Substitutions in an antibody Fv against the ATP-cone domain of NrdR

The target was the ATP-cone domain of NrdR from Oceanobacillus iheyensis, a member of a bacterial family that represses transcription of ribonucleotide reductase genes. The modelled site was mostly helical, bordered by strands and loops, and mixed hydrophobic patches with many charged side chains.

Target sequence: LIVVKKDGVRQEFSREKLMRGLIRACEKRPVALETIESIALEVEKKLRNAGNPEVSSNSIGEMVMELLSKVDEVSYVRFASVYRQFKDITV

Starting Fv: VH: EVQLVESGGGLVQPGGSLRLSCAASGFSFTNSTLNWVRQAPGKGLEWVGEIDIKSNDYTTHYAESVKGRFTISRDDSKNSLYLQMNSLKTEDTAVYYCAREYIEYSSGGHASLISGPWGQGTTVTVSS VL: DIVMTQTPLSLSVTPGQPASISCKSSQSLVDYIGLTELNWVLQKPGQSPQRLIYEASNRDSGVPDRFSGSGSGTDFTLKISRVEAEDVGVYYCMQDEDLKTFGQGTKLEIK

The two are predicted to dock like this:
Amino acid sequence: LIVVKKDGVRQEFSREKLMRGLIRACEKRPVALETIESIALEVEKKLRNAGNPEVSSNSIGEMVMELLSKVDEVSYVRFASVYRQFKDITV
Amino acid sequence: EVQLVESGGGLVQPGGSLRLSCAASGFSFTNSTLNWVRQAPGKGLEWVGEIDIKSNDYTTHYAESVKGRFTISRDDSKNSLYLQMNSLKTEDTAVYYCAREYIEYSSGGHASLISGPWGQGTTVTVSS
Amino acid sequence: DIVMTQTPLSLSVTPGQPASISCKSSQSLVDYIGLTELNWVLQKPGQSPQRLIYEASNRDSGVPDRFSGSGSGTDFTLKISRVEAEDVGVYYCMQDEDLKTFGQGTKLEIK
């Protein structure tokens, strides 16, 4: 599974990178590590089950926003704020 | 207080082997991703490699300059990180630091990612 | 590997004057979820390194507000608004987007 980043760089998907970003996005919020782990696994599962060998990093961000919105509103708002700035300056 | 103490440095000939240790205390070692970073005399910092936590399968990654020669391991029961260095070269001469990224849990199970501190370093000299 | 290039490599500053250090990466440091994985690390003389700035612009706890980080994509800057004697040391940028790599370091000295 390959992630295509906004600048066109291709990298293998890394659940560890996703976990690191999620932990940082949920910093000091009432979100348990087990919940963060389940979000990361669900994202990976959805990406692999879609059958596409490549995925955009935007698609990963949108899946994360959806799952976070169900868990912690403050973490979702914090992440969505960063993600919108990122989306607005890239494709 | 959080402490990381490197040990096992010394003088070794090219082609030799050496094992470094990093003893940790004062934080949850099992929830920490751990790194080796080195600094050659008069030079800058160079990342050597990392080892992740159990829930990420203790996955390791290495800088290209040491790949195949160095092995990182950890023993969570002893709060210890190790660096096995084989086929040593003179360019491996450096002070070796261990460093952590720590997942801190509050009383609600809330996670935070904390970086540092680093250890004091242990010196490896590879010389004929 | 992502290459990190710092300029200048050496900087001599009169106390109380500003300092600026540039760091450029060979690839974007934006991760999957839009966070910028750029750190600034200081090594004071005779000490172990310590992180000052994470995510390009966030100060670590205990870091004075005269330190500020900025930049995005591939171009980053660390600024010290008024250099003090305790700021002497070597400053590194470091990416942790794909593995980890350090810049060459910038040695800050007092004139």

Structures and outcomes alike were computed, so every verdict reflects a predicted interface rather than a measured affinity. Residues are numbered sequentially along each chain, with antibody residues labelled heavy or light. Each mutant was built from and compared with the reference, meaning the best design up to that point.

In the starting model, CDR-L1 lay against a largely hydrophobic surface that included target Val3, Phe13, Leu18, Ile60 and Phe79. Nearby, light Glu97 of CDR-L3 formed salt bridges with target Lys5 and Lys17. CDR-H3 covered parts of the stretch from target Arg20 to Leu33, while CDR-H2 approached target Glu16 and Glu37.

1. Light Glu37Thr, in CDR-L1, was predicted to be neutral. The glutamate had only grazed target Arg20, and the shorter threonine made no lasting contact with the target, although light Leu35 came to rest against target Arg24. Removing an acid near an arginine might seem costly, but this pair was so loosely engaged that there was probably little to lose. The starting design remained the reference.

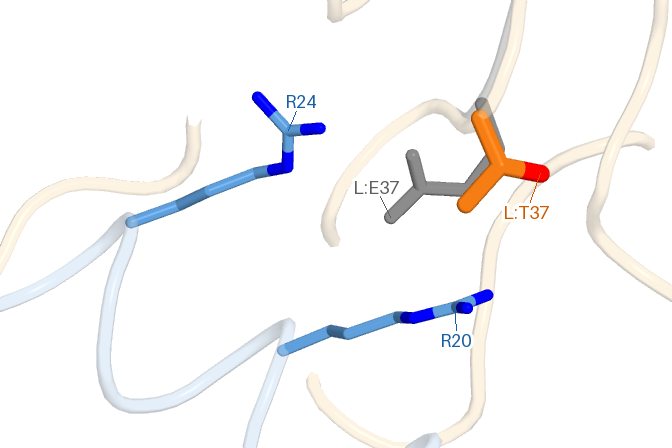
Light Glu37Thr near target Arg20 and Arg24, with the old side chain in gray, the new one in orange and target residues in blue. Each close-up shows one of several predicted models, with close polar atoms joined by dashes; the text goes by what most predictions agree on, which may be fewer bonds.

2. Heavy His110Arg, in CDR-H3, left the modelled interface about as good as before. Histidine had lain against Arg29 and Pro30 in a target loop, whereas arginine lay along target Lys28 and Arg29. One set of loop contacts appeared to replace another, with no evident penalty for putting a positive charge beside basic residues. The substitution was not kept.

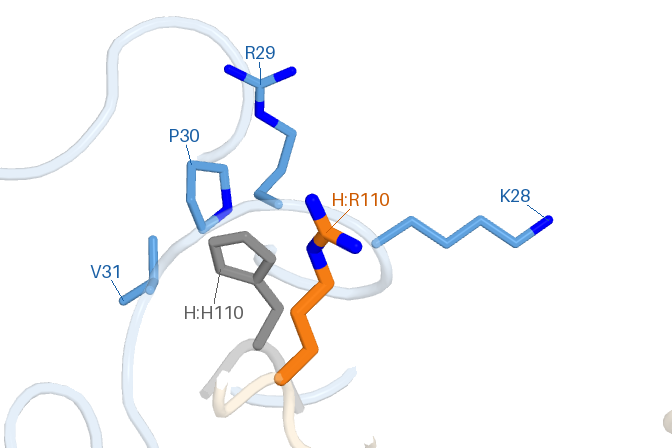
Heavy His110Arg beside target Lys28, Arg29, Pro30 and Val31.

3. In CDR-H2, heavy Asn56Glu was also predicted to be neutral. The asparagine had been at the edge of contact with target Arg15 and Glu16, and the glutamate formed a salt bridge with that arginine. The cost of taking charged groups out of water, or the nearness of target Glu16, may have cancelled the benefit. The reference stayed the same.

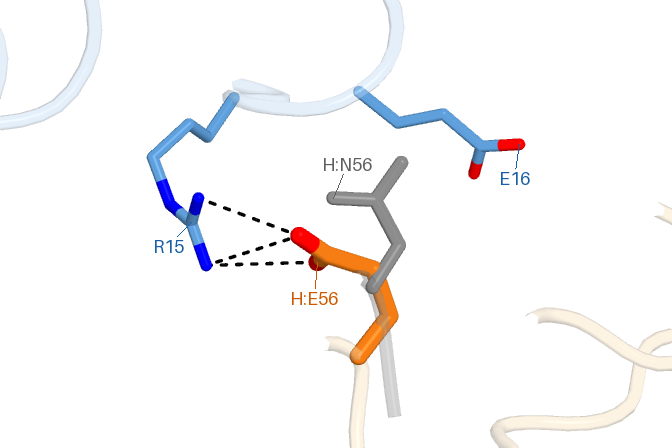
Heavy Asn56Glu with target Arg15 and Glu16.

4. Heavy Ala111Val in CDR-H3 and light Tyr32Ile in CDR-L1 together made no appreciable difference to the prediction. Where alanine had only brushed the target, valine packed against target Ile23 and Leu33. On the light chain, isoleucine preserved the tyrosine's contacts with target Val3 and Phe13, but lost those with target Lys17 and Ile60 and a hydrogen bond to the backbone of target Ser14. A gain on one chain may have offset a loss on the other, though neither substitution was tested alone. Neither was carried forward.

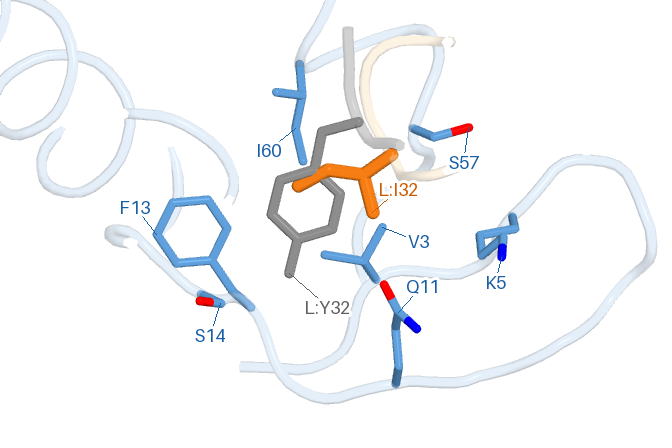
Light Tyr32Ile among target Val3, Phe13, Ser14 and Ile60.

5. With light Tyr32Phe, the modelled interface improved. Removing the hydroxyl gave up the hydrogen bond to target Ser14, but the ring still touched target Val3, Phe13, Lys17 and Ile60 and now reached target Lys5 and Leu18. The residue's backbone also formed a hydrogen bond with target Gln11. A plausible reading is that a wholly nonpolar ring settled more comfortably into this hydrophobic pocket. Farther away, target Arg15 gained packing from heavy Asn56 and a salt bridge from heavy Asp57, while heavy Glu101 came close to the like charge of target Glu16. This mutant became the reference.

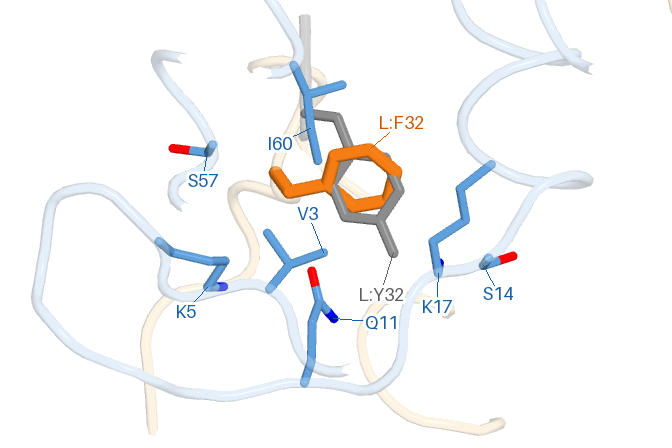
Light Tyr32Phe among target Val3, Lys5, Gln11, Ser14, Lys17 and Ile60.

6. The CDR-H3 pair heavy Tyr105Ile and heavy His110Tyr was predicted to be neutral. Heavy Ile105 still touched target Leu33, but lacked the tyrosine's hydrogen bond to that residue's backbone and its contact with target Ala32. In the reference, heavy His110 had packed against target Lys28 and Arg29 and hydrogen-bonded to their backbone; its replacement lay across target Arg29, Pro30 and Val31 without those bonds. Elsewhere, heavy Ala111 and light Phe32 gained packing, while heavy Asn56 and light Asp96 lost contacts. These exchanges seemed to balance, and the pair was set aside.

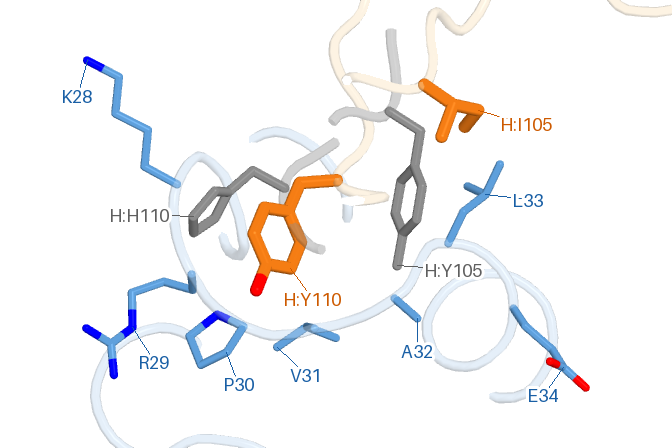
Heavy His110Tyr and heavy Tyr105Ile along the target segment from Lys28 to Glu34.

7. Heavy His110Glu brought neither gain nor loss in the prediction. Glutamate stayed against target Lys28 and Arg29, but lost the histidine's hydrogen bonds to their backbone and formed no salt bridge with either. The contacts of heavy Asn56 and Asp57 with target Arg15 also disappeared. Since arginine had been neutral too, charge appeared to matter little at this position. The reference kept its histidine.

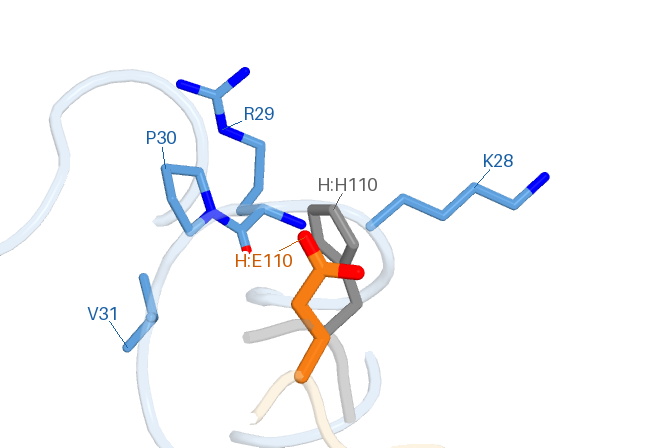
Heavy His110Glu beside the target loop from Lys28 to Val31.

8. When light Phe32Val was combined with light Glu97Arg, the modelled interface deteriorated sharply. The mutant could not be placed reliably on the target, so only the old contacts offered clues. Valine was probably too small to fill the pocket occupied by the ring. Light Glu97 had formed a salt bridge with target Lys5 and hydrogen bonds with target Gln11 and Lys17, and arginine would bring a positive charge toward those lysines. Either substitution, or both, could have caused the loss, and both were discarded.

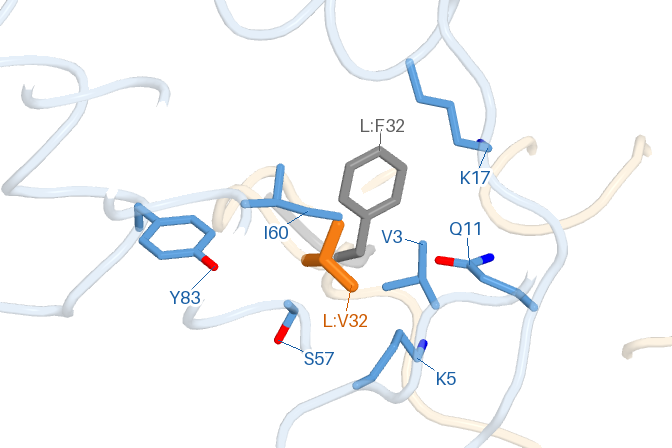
Light Phe32Val laid onto the earlier design's pose, with target Val3, Lys5, Gln11, Lys17 and Ile60.

9. Heavy Ser55Phe, in CDR-H2, was predicted to be beneficial. Serine had formed a hydrogen bond with target Glu37. Phenylalanine lost that bond, retained the one from its own backbone to target Arg15, and spread across target Arg15, Met19, Glu37 and Leu41. The methionine, the leucine and the carbon stems of the charged residues offered a nonpolar patch, and covering it probably outweighed the lost polar contact. In addition, heavy Asn56 met target Glu16, and heavy Gly109 made a backbone-to-backbone hydrogen bond with target Val31. The reference now carried heavy Phe55 as well as light Phe32.

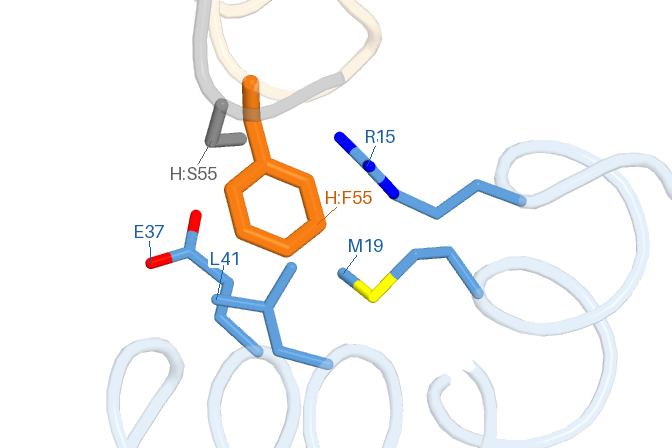
Heavy Ser55Phe with target Arg15, Met19, Glu37 and Leu41.

10. Heavy Phe55Ala was predicted to be strongly deleterious. The backbone hydrogen bond to target Arg15 survived, but all the ring's packing vanished, and heavy Asp52 lay near the like charge of target Glu16. Trimming a side chain to a methyl group helps separate its contribution from that of the backbone, and here the result suggested that the ring mattered greatly. Phenylalanine was retained.

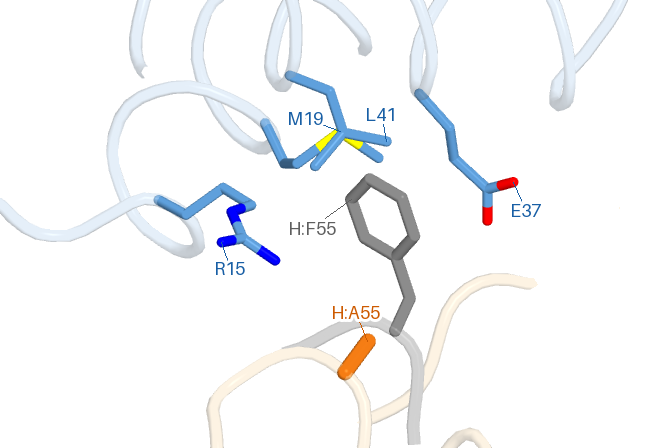
Heavy Phe55Ala facing target Arg15, Met19, Glu37 and Leu41.

11. Heavy Tyr105Phe together with light Phe32Thr made the modelled interface deteriorate markedly. Heavy Phe105 stayed on target Leu33 but no longer touched target Ala32. Light Thr32 reached only target Val3 and Ser57, leaving most of the ring's former partners behind. Light Ile33 also parted from target Leu18, and heavy Gly109 and light Asp96 lost backbone hydrogen bonds to the target. Placing a small polar residue in the hydrophobic pocket seemed the likelier cause, although the paired substitutions left this unproven. The reference was unchanged.

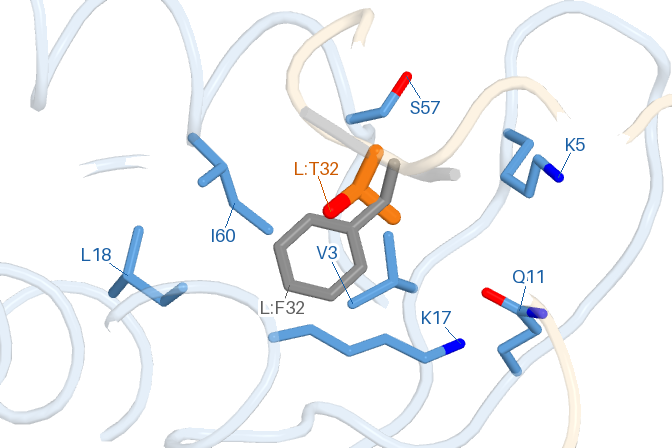
Light Phe32Thr among target Val3, Lys17, Leu18, Ser57 and Ile60.

12. The mutant carrying heavy Phe55Lys and light Asp31Glu was predicted to be highly deleterious. Lysine formed a salt bridge with target Glu37, at the expense of the ring's packing and the backbone hydrogen bond to target Arg15. Heavy Asn56 lost contact with target Glu16, heavy Asp52 approached that same acid, and the salt bridge between heavy Asp57 and target Arg15 broke. In CDR-L1, light residue 31 only skimmed target Lys5 and Lys17 both before and after. The contacts therefore pointed toward the heavy substitution without isolating it. Neither was adopted.

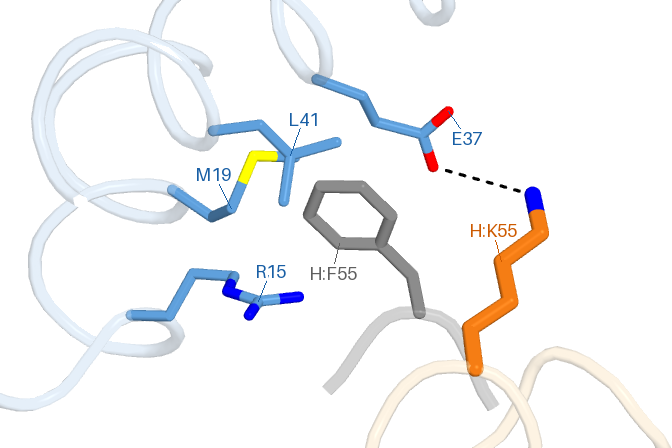
Heavy Phe55Lys near target Arg15, Met19, Glu37 and Leu41.

13. With heavy Phe55Arg alone, the modelled interface again deteriorated severely. Arginine lay against target Glu37 and formed a salt bridge with it, but the contacts with target Arg15, Met19 and Leu41 were gone. Heavy Asn56 and Asp57 lost their partners as in the lysine mutant, and heavy Glu50 and Asp52 both sat near target Glu16. A charge pair apparently could not replace broad coverage of this patch, so heavy Phe55 stayed in the reference.

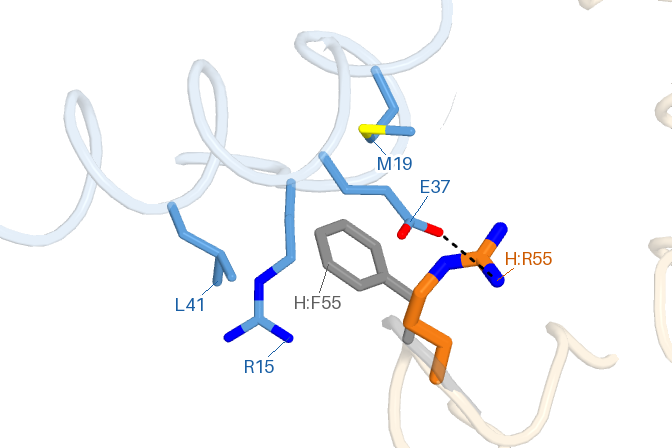
Heavy Phe55Arg alongside target Arg15, Met19, Glu37 and Leu41.

14. Light Asp31Ser and light Ile33Val, both in CDR-L1, improved the modelled interface. Serine remained marginal, grazing target Lys5 where aspartate had grazed target Lys5 and Lys17. Valine touched target Leu18, Gly21 and Phe79, just as isoleucine had. The intervening light Phe32 gained contact with target Ser14, while heavy Tyr105 lost contact with target Ala32. These small shifts did not clearly explain the result. Smaller neighbours may have let the ring seat better, but neither substitution could be credited separately. Both entered the reference.

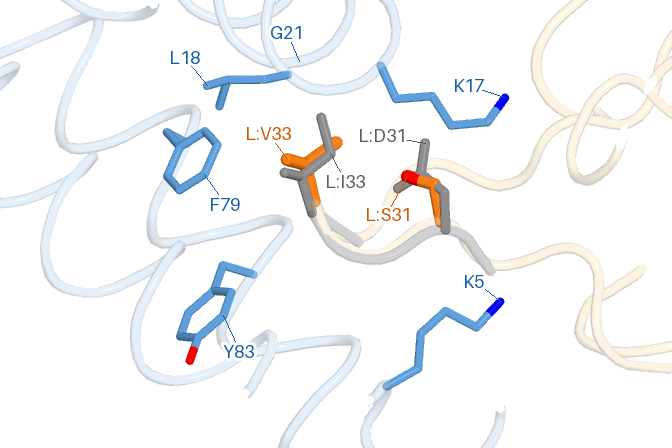
Light Ile33Val and light Asp31Ser with target Lys5, Lys17, Leu18, Gly21 and Phe79.

15. Heavy His110Trp was predicted to be neutral. The larger ring rested on target Glu27 and Lys28, where histidine had touched target Lys28 and Arg29, and heavy Tyr105 regained contact with target Ala32. As with the other replacements here, the target loop seemed to accommodate a different side chain without rewarding it. The substitution was not carried forward.

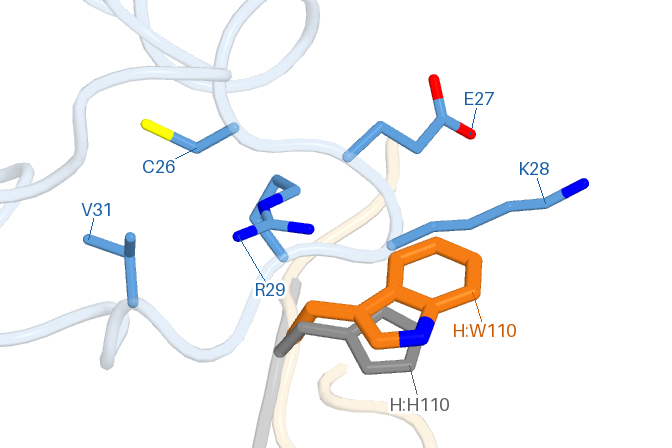
Heavy His110Trp beside target Cys26, Glu27, Lys28, Arg29 and Val31.

The best design overall was mutant 14, which carried heavy Ser55Phe and light Asp31Ser, Tyr32Phe and Ile33Val. Its interface was modelled with confidence and was predicted to be far better than that of the starting Fv.

Final Fv: VH: EVQLVESGGGLVQPGGSLRLSCAASGFSFTNSTLNWVRQAPGKGLEWVGEIDIKFNDYTTHYAESVKGRFTISRDDSKNSLYLQMNSLKTEDTAVYYCAREYIEYSSGGHASLISGPWGQGTTVTVSS VL: DIVMTQTPLSLSVTPGQPASISCKSSQSLVSFVGLTELNWVLQKPGQSPQRLIYEASNRDSGVPDRFSGSGSGTDFTLKISRVEAEDVGVYYCMQDEDLKTFGQGTKLEIK

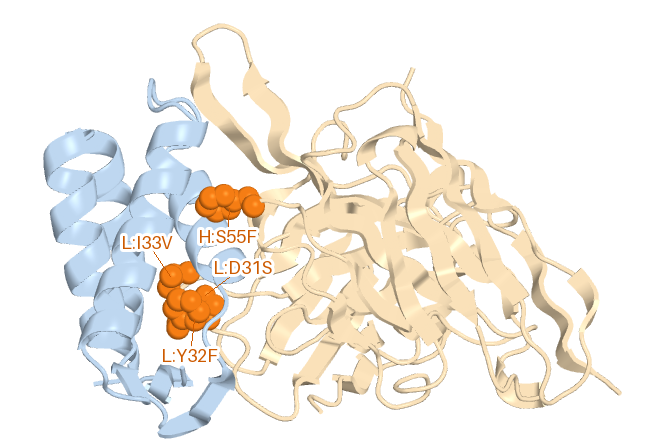
The whole final complex, with the target in pale blue, the Fv in pale orange and the side chains that differ from the start as orange spheres.

Against this target, the predictions favored a nonpolar aromatic ring at each of two positions. Light Phe32 occupied the pocket around target Val3, Phe13, Leu18 and Ile60, and did best when flanked by light Ser31 and Val33. Heavy Phe55 covered the helical patch formed by target Arg15, Met19, Glu37 and Leu41.

Acidic residues complemented the target's basic side chains in the final model. Light Glu97 paired with target Lys5 and Lys17, heavy Asp57 with target Arg15, and light Glu55 with target Arg24, while heavy Glu101, light Glu37 and light Asp96 surrounded target Arg20. Heavy Ile103, Tyr105 and Leu113 added hydrophobic packing around target Ile23 and Leu33. Most of these supporting residues were never varied alone, so their individual importance remained uncertain. Heavy position 110 tolerated basic, acidic and aromatic side chains with no predicted gain.

The predictions argued against a small or positively charged residue at heavy position 55, even one that formed a salt bridge. On the less direct evidence of paired substitutions, they also disfavored valine or threonine at light position 32 and charge reversal at light position 97. Overall, they favored filling the two hydrophobic patches over adding new charge pairs.